The target is a Cupin 2 conserved barrel domain-containing protein.

Target sequence: MMKVEPKQFGKLNGSLYSFEEVGDTLPMHDHSEGGVHVTFILSGSFRIHGGGWEMVSKAGAFIDWEPGQFHEFIALEPNSRCLNVLKNVLPIVEPFPPGA

Starting nanobody, numbered sequentially along the chain: DVQLVESGGGLVNPGGSLRLSCAASGRTFGINAMGWFRQAPGKEREFVVAILRNGDIIDAVSLEGRFTISRDNAKNTVYLQINSLRPEDTAVYYCASARRSSVLAALRPDGYDYWGQGTLVTVSS

Computed backbone of the complex, before any changes:
Amino acid sequence: MMKVEPKQFGKLNGSLYSFEEVGDTLPMHDHSEGGVHVTFILSGSFRIHGGGWEMVSKAGAFIDWEPGQFHEFIALEPNSRCLNVLKNVLPIVEPFPPGA
Amino acid sequence: DVQLVESGGGLVNPGGSLRLSCAASGRTFGINAMGWFRQAPGKEREFVVAILRNGDIIDAVSLEGRFTISRDNAKNTVYLQINSLRPEDTAVYYCASARRSSVLAALRPDGYDYWGQGTLVTVSS
Repeated sequence: MMKVEPKQFGKLNGSLYSFEEVGDTLPMHDHSEGGVHVTFILSGSFRIHGGGWEMVSKAGAFIDWEPGQFHEFIALEPNSRCLNVLKNVLPIVEPFPPGA
Repeated sequence: DVQLVESGGGLVNPGGSLRLSCAASGRTFGINAMGWFRQAPGKEREFVVAILRNGDIIDAVSLEGRFTISRDNAKNTVYLQINSLRPEDTAVYYCASARRSSVLAALRPDGYDYWGQGTLVTVSS
């Protein structure tokens, strides 16, 4: 069974996904509505599918998603967990130049 | 600066196997992803497989598991094992390296900073 727990990190919102059993799935979805997020693999491992690609990712990895990229997570170990954190959608700029 | 040199291409029969090599030199400590792409005549460069610094491997599903990447960190070399070769696998195969460790950038040619010259694989019909 897959569970979702909302999490809050200051002004950033996220969701902790807990996958109890092998094969528990976060179904294929995307973030085409302009929200972007990063997924941190906290424990266990996952098979991850996208449009025409796949990978296996284990605890310690993170994945930086772009809008419109379909993906699906399938737990490969019991009690696998990942954390999604919604990113600010502002353009990426350096706060100030190096050496300033 | 990273220099990439592919080798191992050639003419093979359908159903055969071939191993390609890509040796990296120069500022190799900055390599965070290496990937293989291919380009058949009249087609765009196509993603084949990539390996990230942490060892995670990203596969193209359409290639049905016939393409396997491996890495020898001591030699700064990646390999592409191609099995069950088909005439449609005829292409120039390119090795590429990236300074970024981004899963999604590894899927696209514009995510890579350095490219080899390519090695031709021809599968006879």

All structures and outcomes here are computed predictions, with no laboratory measurement behind them.

The first step is D59V/S102T/L104R. The binder's D59 pairs backbone to backbone with target E54, S102 has no lasting contact, and L104 rests against target W65 and Q69. After these mutations, the binder is predicted to bind more tightly, and all three are kept. V59 retains the pairing and adds packing on E54. T102 lies against target D64 and E66, hydrogen-bonding to the latter, while R104 packs on E66 and Q69 and bonds to the backbone of P67. Removing an acid beside E54 and offering donors near E66 plausibly suits this acidic surface, though no single mutation can be credited.

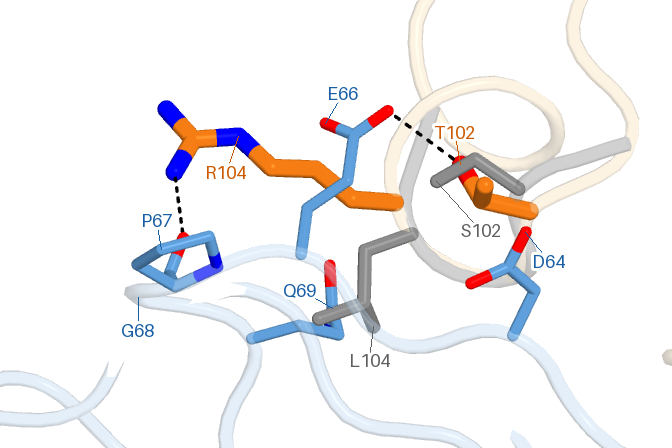
L104R and S102T near target D64, E66, P67 and Q69, with the old binder laid onto the new pose, old side chains in gray, new ones in orange and target residues in blue. Here and below, any dashes link polar atoms that lie close in one sampled model; the text goes by what most predictions agree on, which may be fewer bonds.

Next comes D56S/I57K/T102W/R104D. The binder's D56 touches target M55 and hydrogen-bonds to S57, I57 only grazes that strand, and T102 and R104 flank target E66. This set is predicted to yield a far looser binder and is dropped. No reliable pose emerges, although an aspartate facing E66 would be expected to repel it.

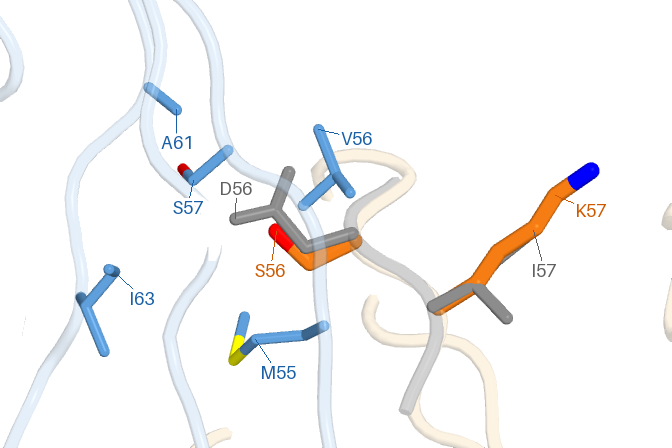
D56S and I57K laid onto the earlier pose, near target M55, V56 and S57.

L52H changes a CDR2 leucine that just brushes target M55. The variant behaves as an improved binder in the prediction and becomes the best design so far. H52 packs against target F62, and binder S101 gains a hydrogen bond to target D64. The flat imidazole ring may suit the neighboring phenyl ring better than leucine does.

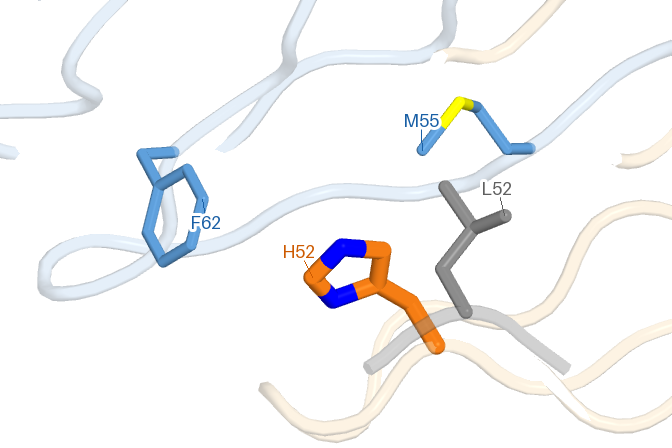
L52H beside target M55 and F62.

T102V/V103I/R104K alters three adjacent CDR3 residues. T102 hydrogen-bonds to target E66, R104 now forms a salt bridge with it, and V103 pairs with the backbone of target D64 while touching W53, W65 and Q69. After this step, the binder is expected to bind far more loosely, and the mutations are discarded. V102 loses contact, I103 loses the backbone pairing, and K104 touches E66 without bridging to it. Binder H52, N54 and S101 lose interactions too. Even conservative replacements, taken together, appear able to undo a polar network.

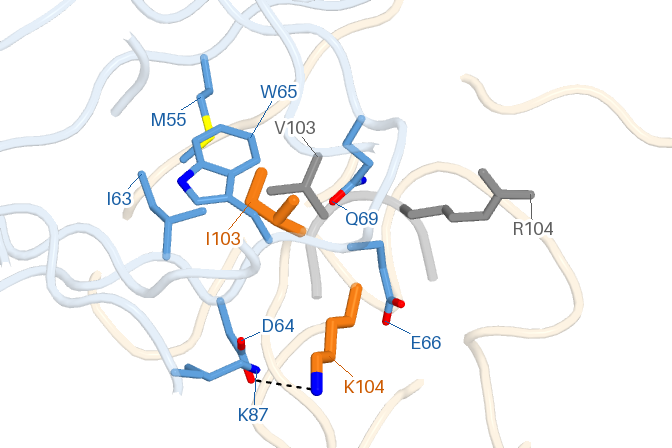
V103I and R104K near target I63, D64, W65 and E66.

In I58N/V103I/L107P, all three original residues lie against target W53, with I58 also touching M55. The combination yields a looser predicted binder and is not kept. The pose shifts, leaving P107 on W53 while N58 and I103 lose it. New polar contacts, including a salt bridge from binder R100 to target D64, apparently do not make up for the disturbed hydrophobic cluster.

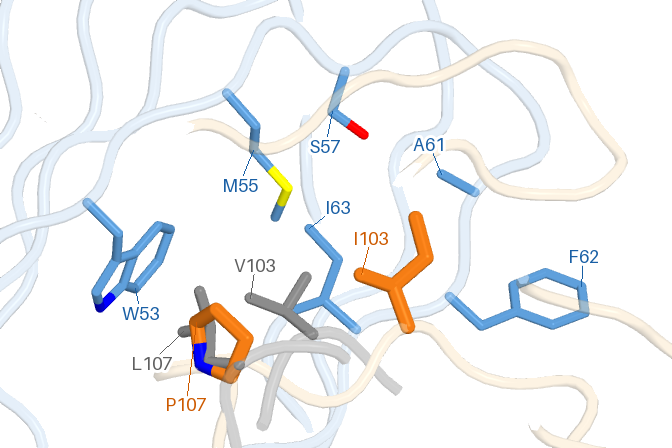
V103I and L107P near target W53, M55 and I63, with the old binder laid onto the new pose.

I58Y changes only the isoleucine that spans target W53 and M55. The variant is modelled as a severely compromised binder and is set aside. Y58 still touches M55 but no longer W53. The site seems to need a compact aliphatic group, which a long, flat ring cannot imitate.

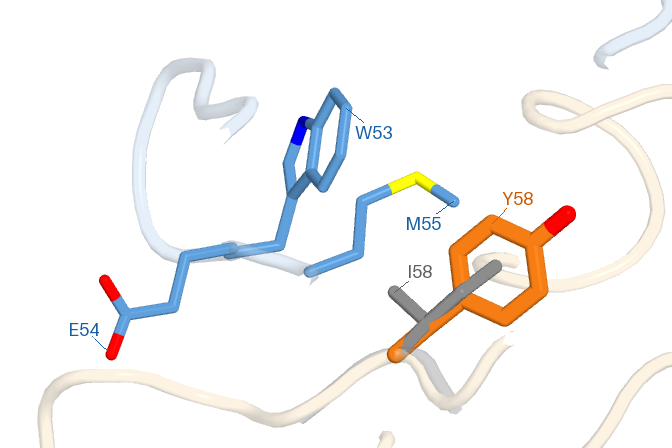
I58Y beside target W53, E54 and M55.

The next step is F29S/D56E/A98S/S101T. Binder F29 and A98 have no steady contact, D56 lies on target M55 and S57, and S101 hydrogen-bonds to target D64. After these mutations, the binder is predicted to bind more tightly, making this the best design so far. The longer E56 keeps the hydrogen bond to S57 and reaches target A61, while T101 adds packing to its bond with D64. Each may gain from an extra carbon while keeping its polar group, although indirect effects of S29 and S98 cannot be excluded. H52 loses its contact with F62, so that contact seems dispensable.

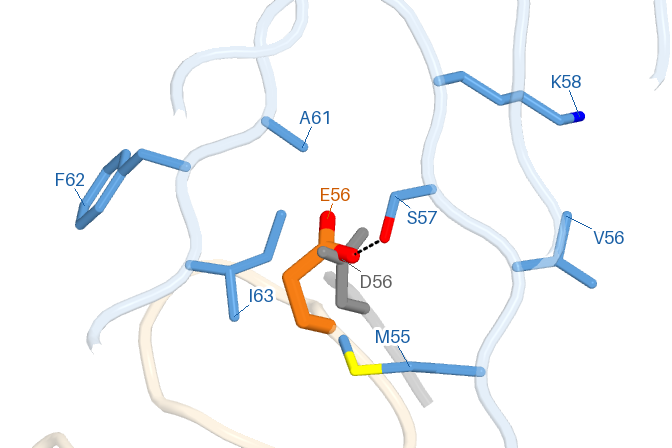
D56E near target M55, S57 and A61.

E56K reverses the charge of the binder residue that now touches target M55 and A61 and bonds to S57. It yields a looser predicted binder, so E56 stays. K56 lies along M55 and I63, giving up both A61 and the hydrogen bond. Lysine cannot accept a bond as a carboxylate does, and its new packing appears insufficient to compensate.

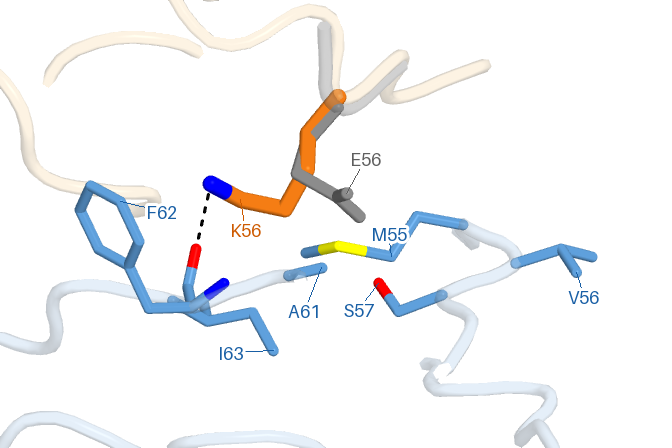
E56K near target M55, S57, A61 and I63.

N54G/T101A/T102D involves the binder's N54, which bonds to the backbone of target F62, and the two threonines that bond to target D64 and E66. The variant is predicted to be badly compromised and is dropped. G54 makes no steady contact, A101 only packs on F62, and D102 brings its negative charge close to D64. Binder V103 also loses its backbone pairing. Lost hydrogen bonds and charge repulsion probably both contribute.

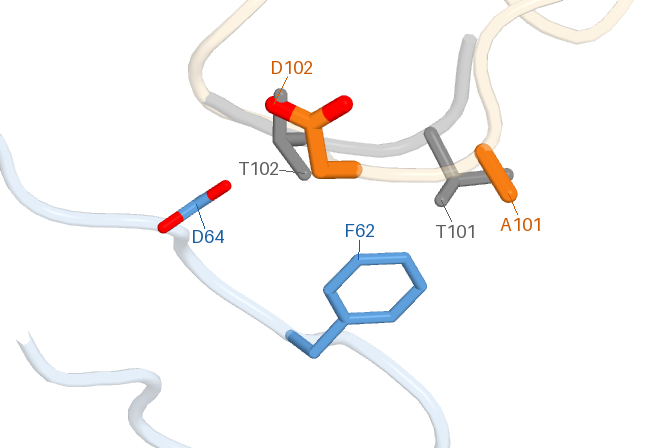
T102D and T101A near target F62 and D64, with the old binder laid onto the new pose.

N54R/E56R/L107V replaces the binder's hydrogen-bonding partners for target F62 and S57, along with a leucine resting on W53. After this step, the binder is expected to bind much more loosely, and nothing is carried forward. R56 takes over the bond to the F62 backbone but leaves S57 unpartnered, while R54 merely packs on F62 and V107 stays on W53. Together with E56K, this suggests that positive charge does not suit position 56, despite the acids elsewhere on the target.

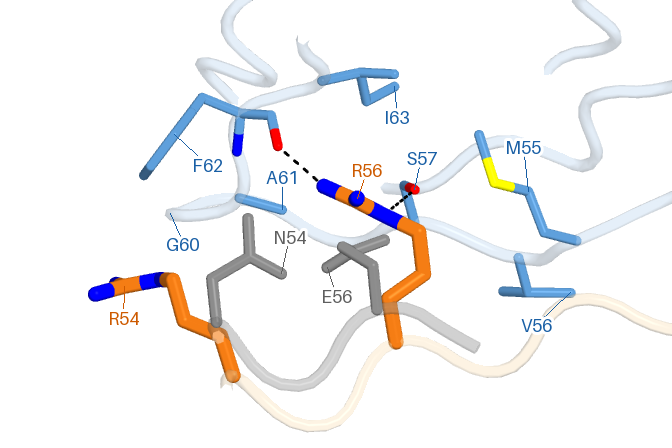
E56R and N54R near target M55, S57, F62 and I63.

In V59A/T102R/V103M/L107M, the original V59 sits on target E54, T102 on D64 and E66, and V103 and L107 on W53. The set yields a far looser predicted binder and is discarded. Without a credible pose the cause is uncertain, though three longer, flexible side chains may fit poorly where CDR3 closely approaches the target.

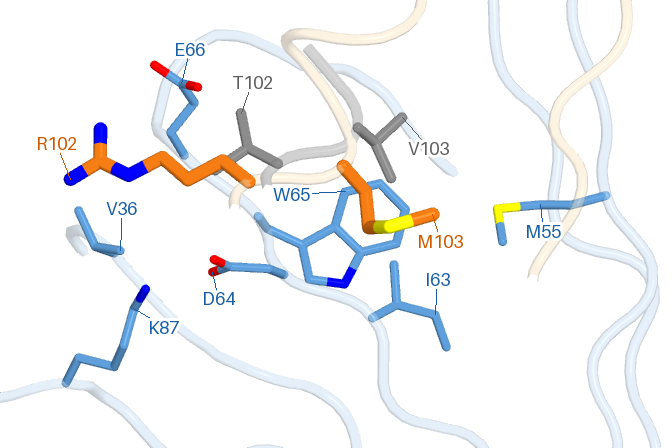
V103M and T102R laid onto the earlier pose, near target I63, D64, W65 and E66.

E56P/I58H/R100Q alters the binder's bond to target S57, its packing on W53 and M55, and a salt bridge that R100 now makes with target E66. The variant is computed to be severely compromised and is not kept. No dependable complex is predicted, perhaps because both CDR2 and CDR3 are disturbed at once.

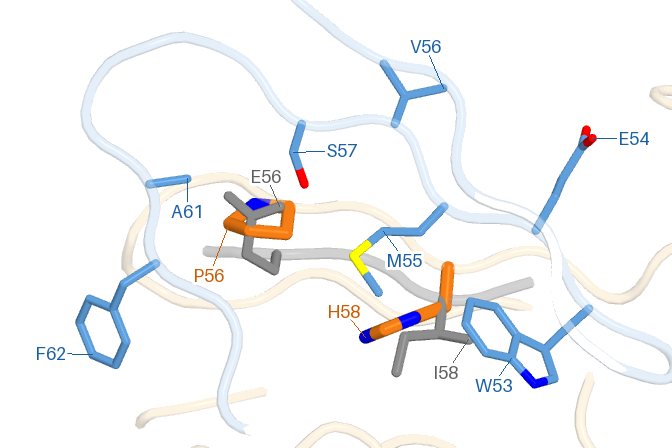
E56P and I58H near target W53, M55 and S57.

V59S/R100T/T102N/V103M changes the binder valine on target E54, two partners of E66, and the valine against W53 and W65. After these mutations, the binder is predicted to bind far more loosely, and the best design so far stands. The pose is again unresolved. M103 appears in both this variant and an earlier one without a pose, but neither isolates it.

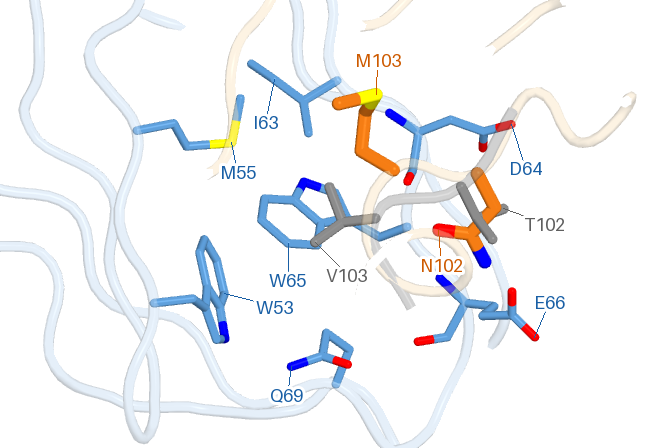
V103M and T102N laid onto the earlier pose, near target W53, D64, W65 and E66.

E56Y/I58V/V103L/R104Y replaces the binder's partner for target S57, two residues on W53, and an arginine bridging to E66. It yields a binder predicted to be about equivalent to the best design so far, and it is not adopted. Y56 spreads over target M55, F62 and I63, and V58 holds both W53 and M55. L103 packs more widely while keeping its backbone pairing, and Y104 lies on E66 and Q69. Broader packing may offset the lost hydrogen bond and salt bridge, so neither seems indispensable.

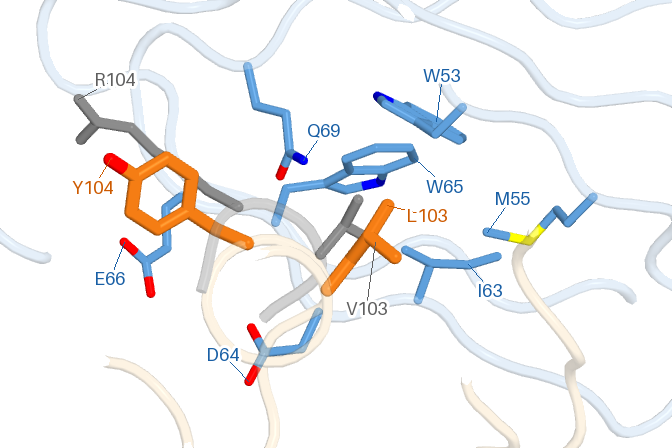
V103L and R104Y near target W53, W65, E66 and Q69.

E56D/I58V/V103I makes small changes to the binder residues on target M55 and A61, on W53 and M55, and on W53 and W65, respectively. The variant behaves as a severely compromised binder in the prediction and is dropped. D56 keeps its bond to S57 but loses A61, V58 keeps its contacts, and I103 trades W65 for M55, I63 and Q69. These shifts hardly explain so large a loss. Every variant containing I103 fares worse, though always alongside other mutations.

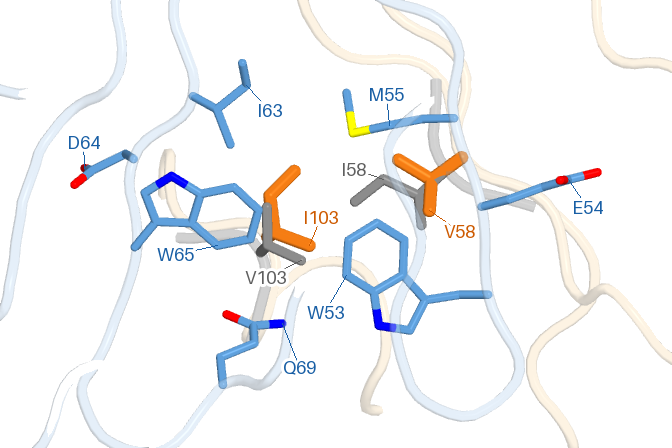
V103I and I58V near target W53, M55, I63 and W65.

In V59I/R100Y/T101P, the original binder residues engage target E54, E66 and D64, respectively. After this step, the binder is expected to bind much more loosely, and the mutations are discarded. I59 retains only the backbone pairing, Y100 loses contact, and P101 just skims target F62. Binder N54 also leaves F62, and binder E64 comes close to the like-charged target E54. Losing partners for both D64 and E66 is a plausible cause.

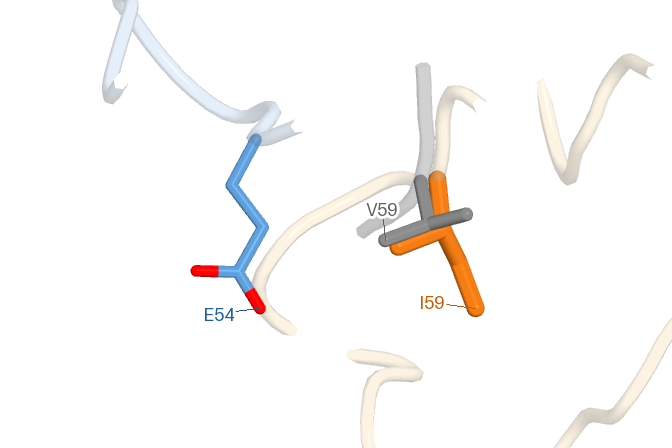
V59I beside target E54.

E56V/V59D/R100G changes the binder residues that bond to target S57, pack on E54 and bridge to E66. It yields a far looser predicted binder and is not kept. V56 touches only target M55, D59 keeps just its backbone pairing, and G100 has no steady contact. Polar interactions disappear here without added packing, which may explain the loss.

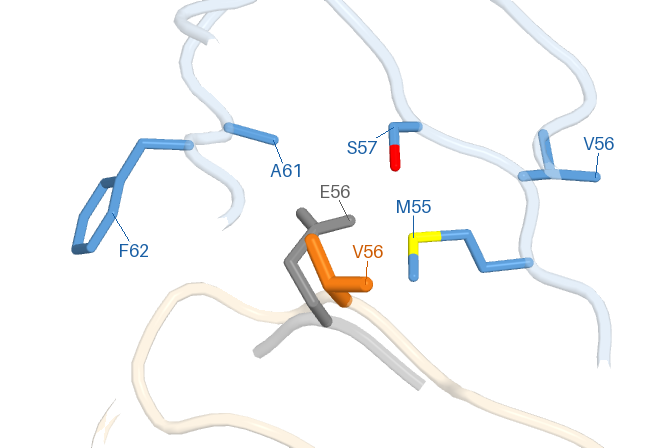
E56V near target M55, S57 and A61.

The best design overall carries F29S/L52H/D56E/D59V/A98S/S101T/S102T/L104R. It has a confidently modelled interface and is predicted to bind far better than the starting nanobody.

Final sequence: DVQLVESGGGLVNPGGSLRLSCAASGRTSGINAMGWFRQAPGKEREFVVAIHRNGEIIVAVSLEGRFTISRDNAKNTVYLQINSLRPEDTAVYYCASSRRTTVRAALRPDGYDYWGQGTLVTVSS

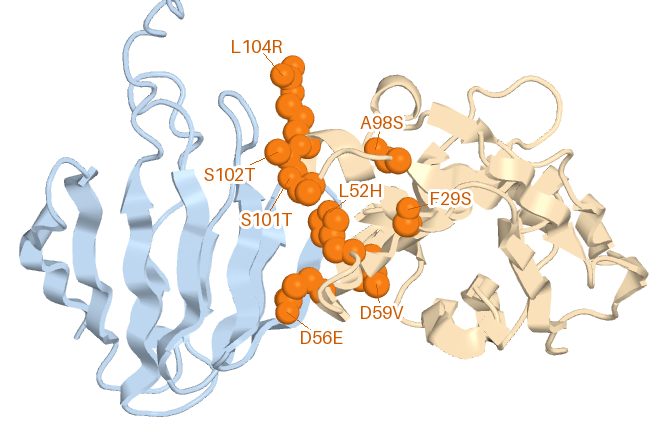
The final complex, with the target in pale blue, the binder in pale orange and side chains that differ from the start as orange spheres.

The predictions favor a binder that pairs with the target's exposed backbone, using binder V61 against G52, V59 against E54 and V103 against D64. Around target W53, M55 and W65, they favor aliphatic side chains: I58, V103 and L107. Tyrosine at binder position 58 is clearly disfavored, and isoleucine or methionine at 103 is suspect, while V58 and L103 are tolerated in one combination.

At target D64 and E66, the favored partners are small hydroxyl-bearing residues at binder positions 101 and 102, flanked by arginines at 100 and 104. In CDR2, the predictions prefer histidine over leucine at 52, and the best design uses N54 for the backbone of target F62 and E56 for target S57. Tyrosines at binder positions 56 and 104 may offer packing in place of polar bonds. The predictions argue against positive charge at 56, acids at 102 or 104, and removing several hydrogen-bonding groups with nothing to replace them.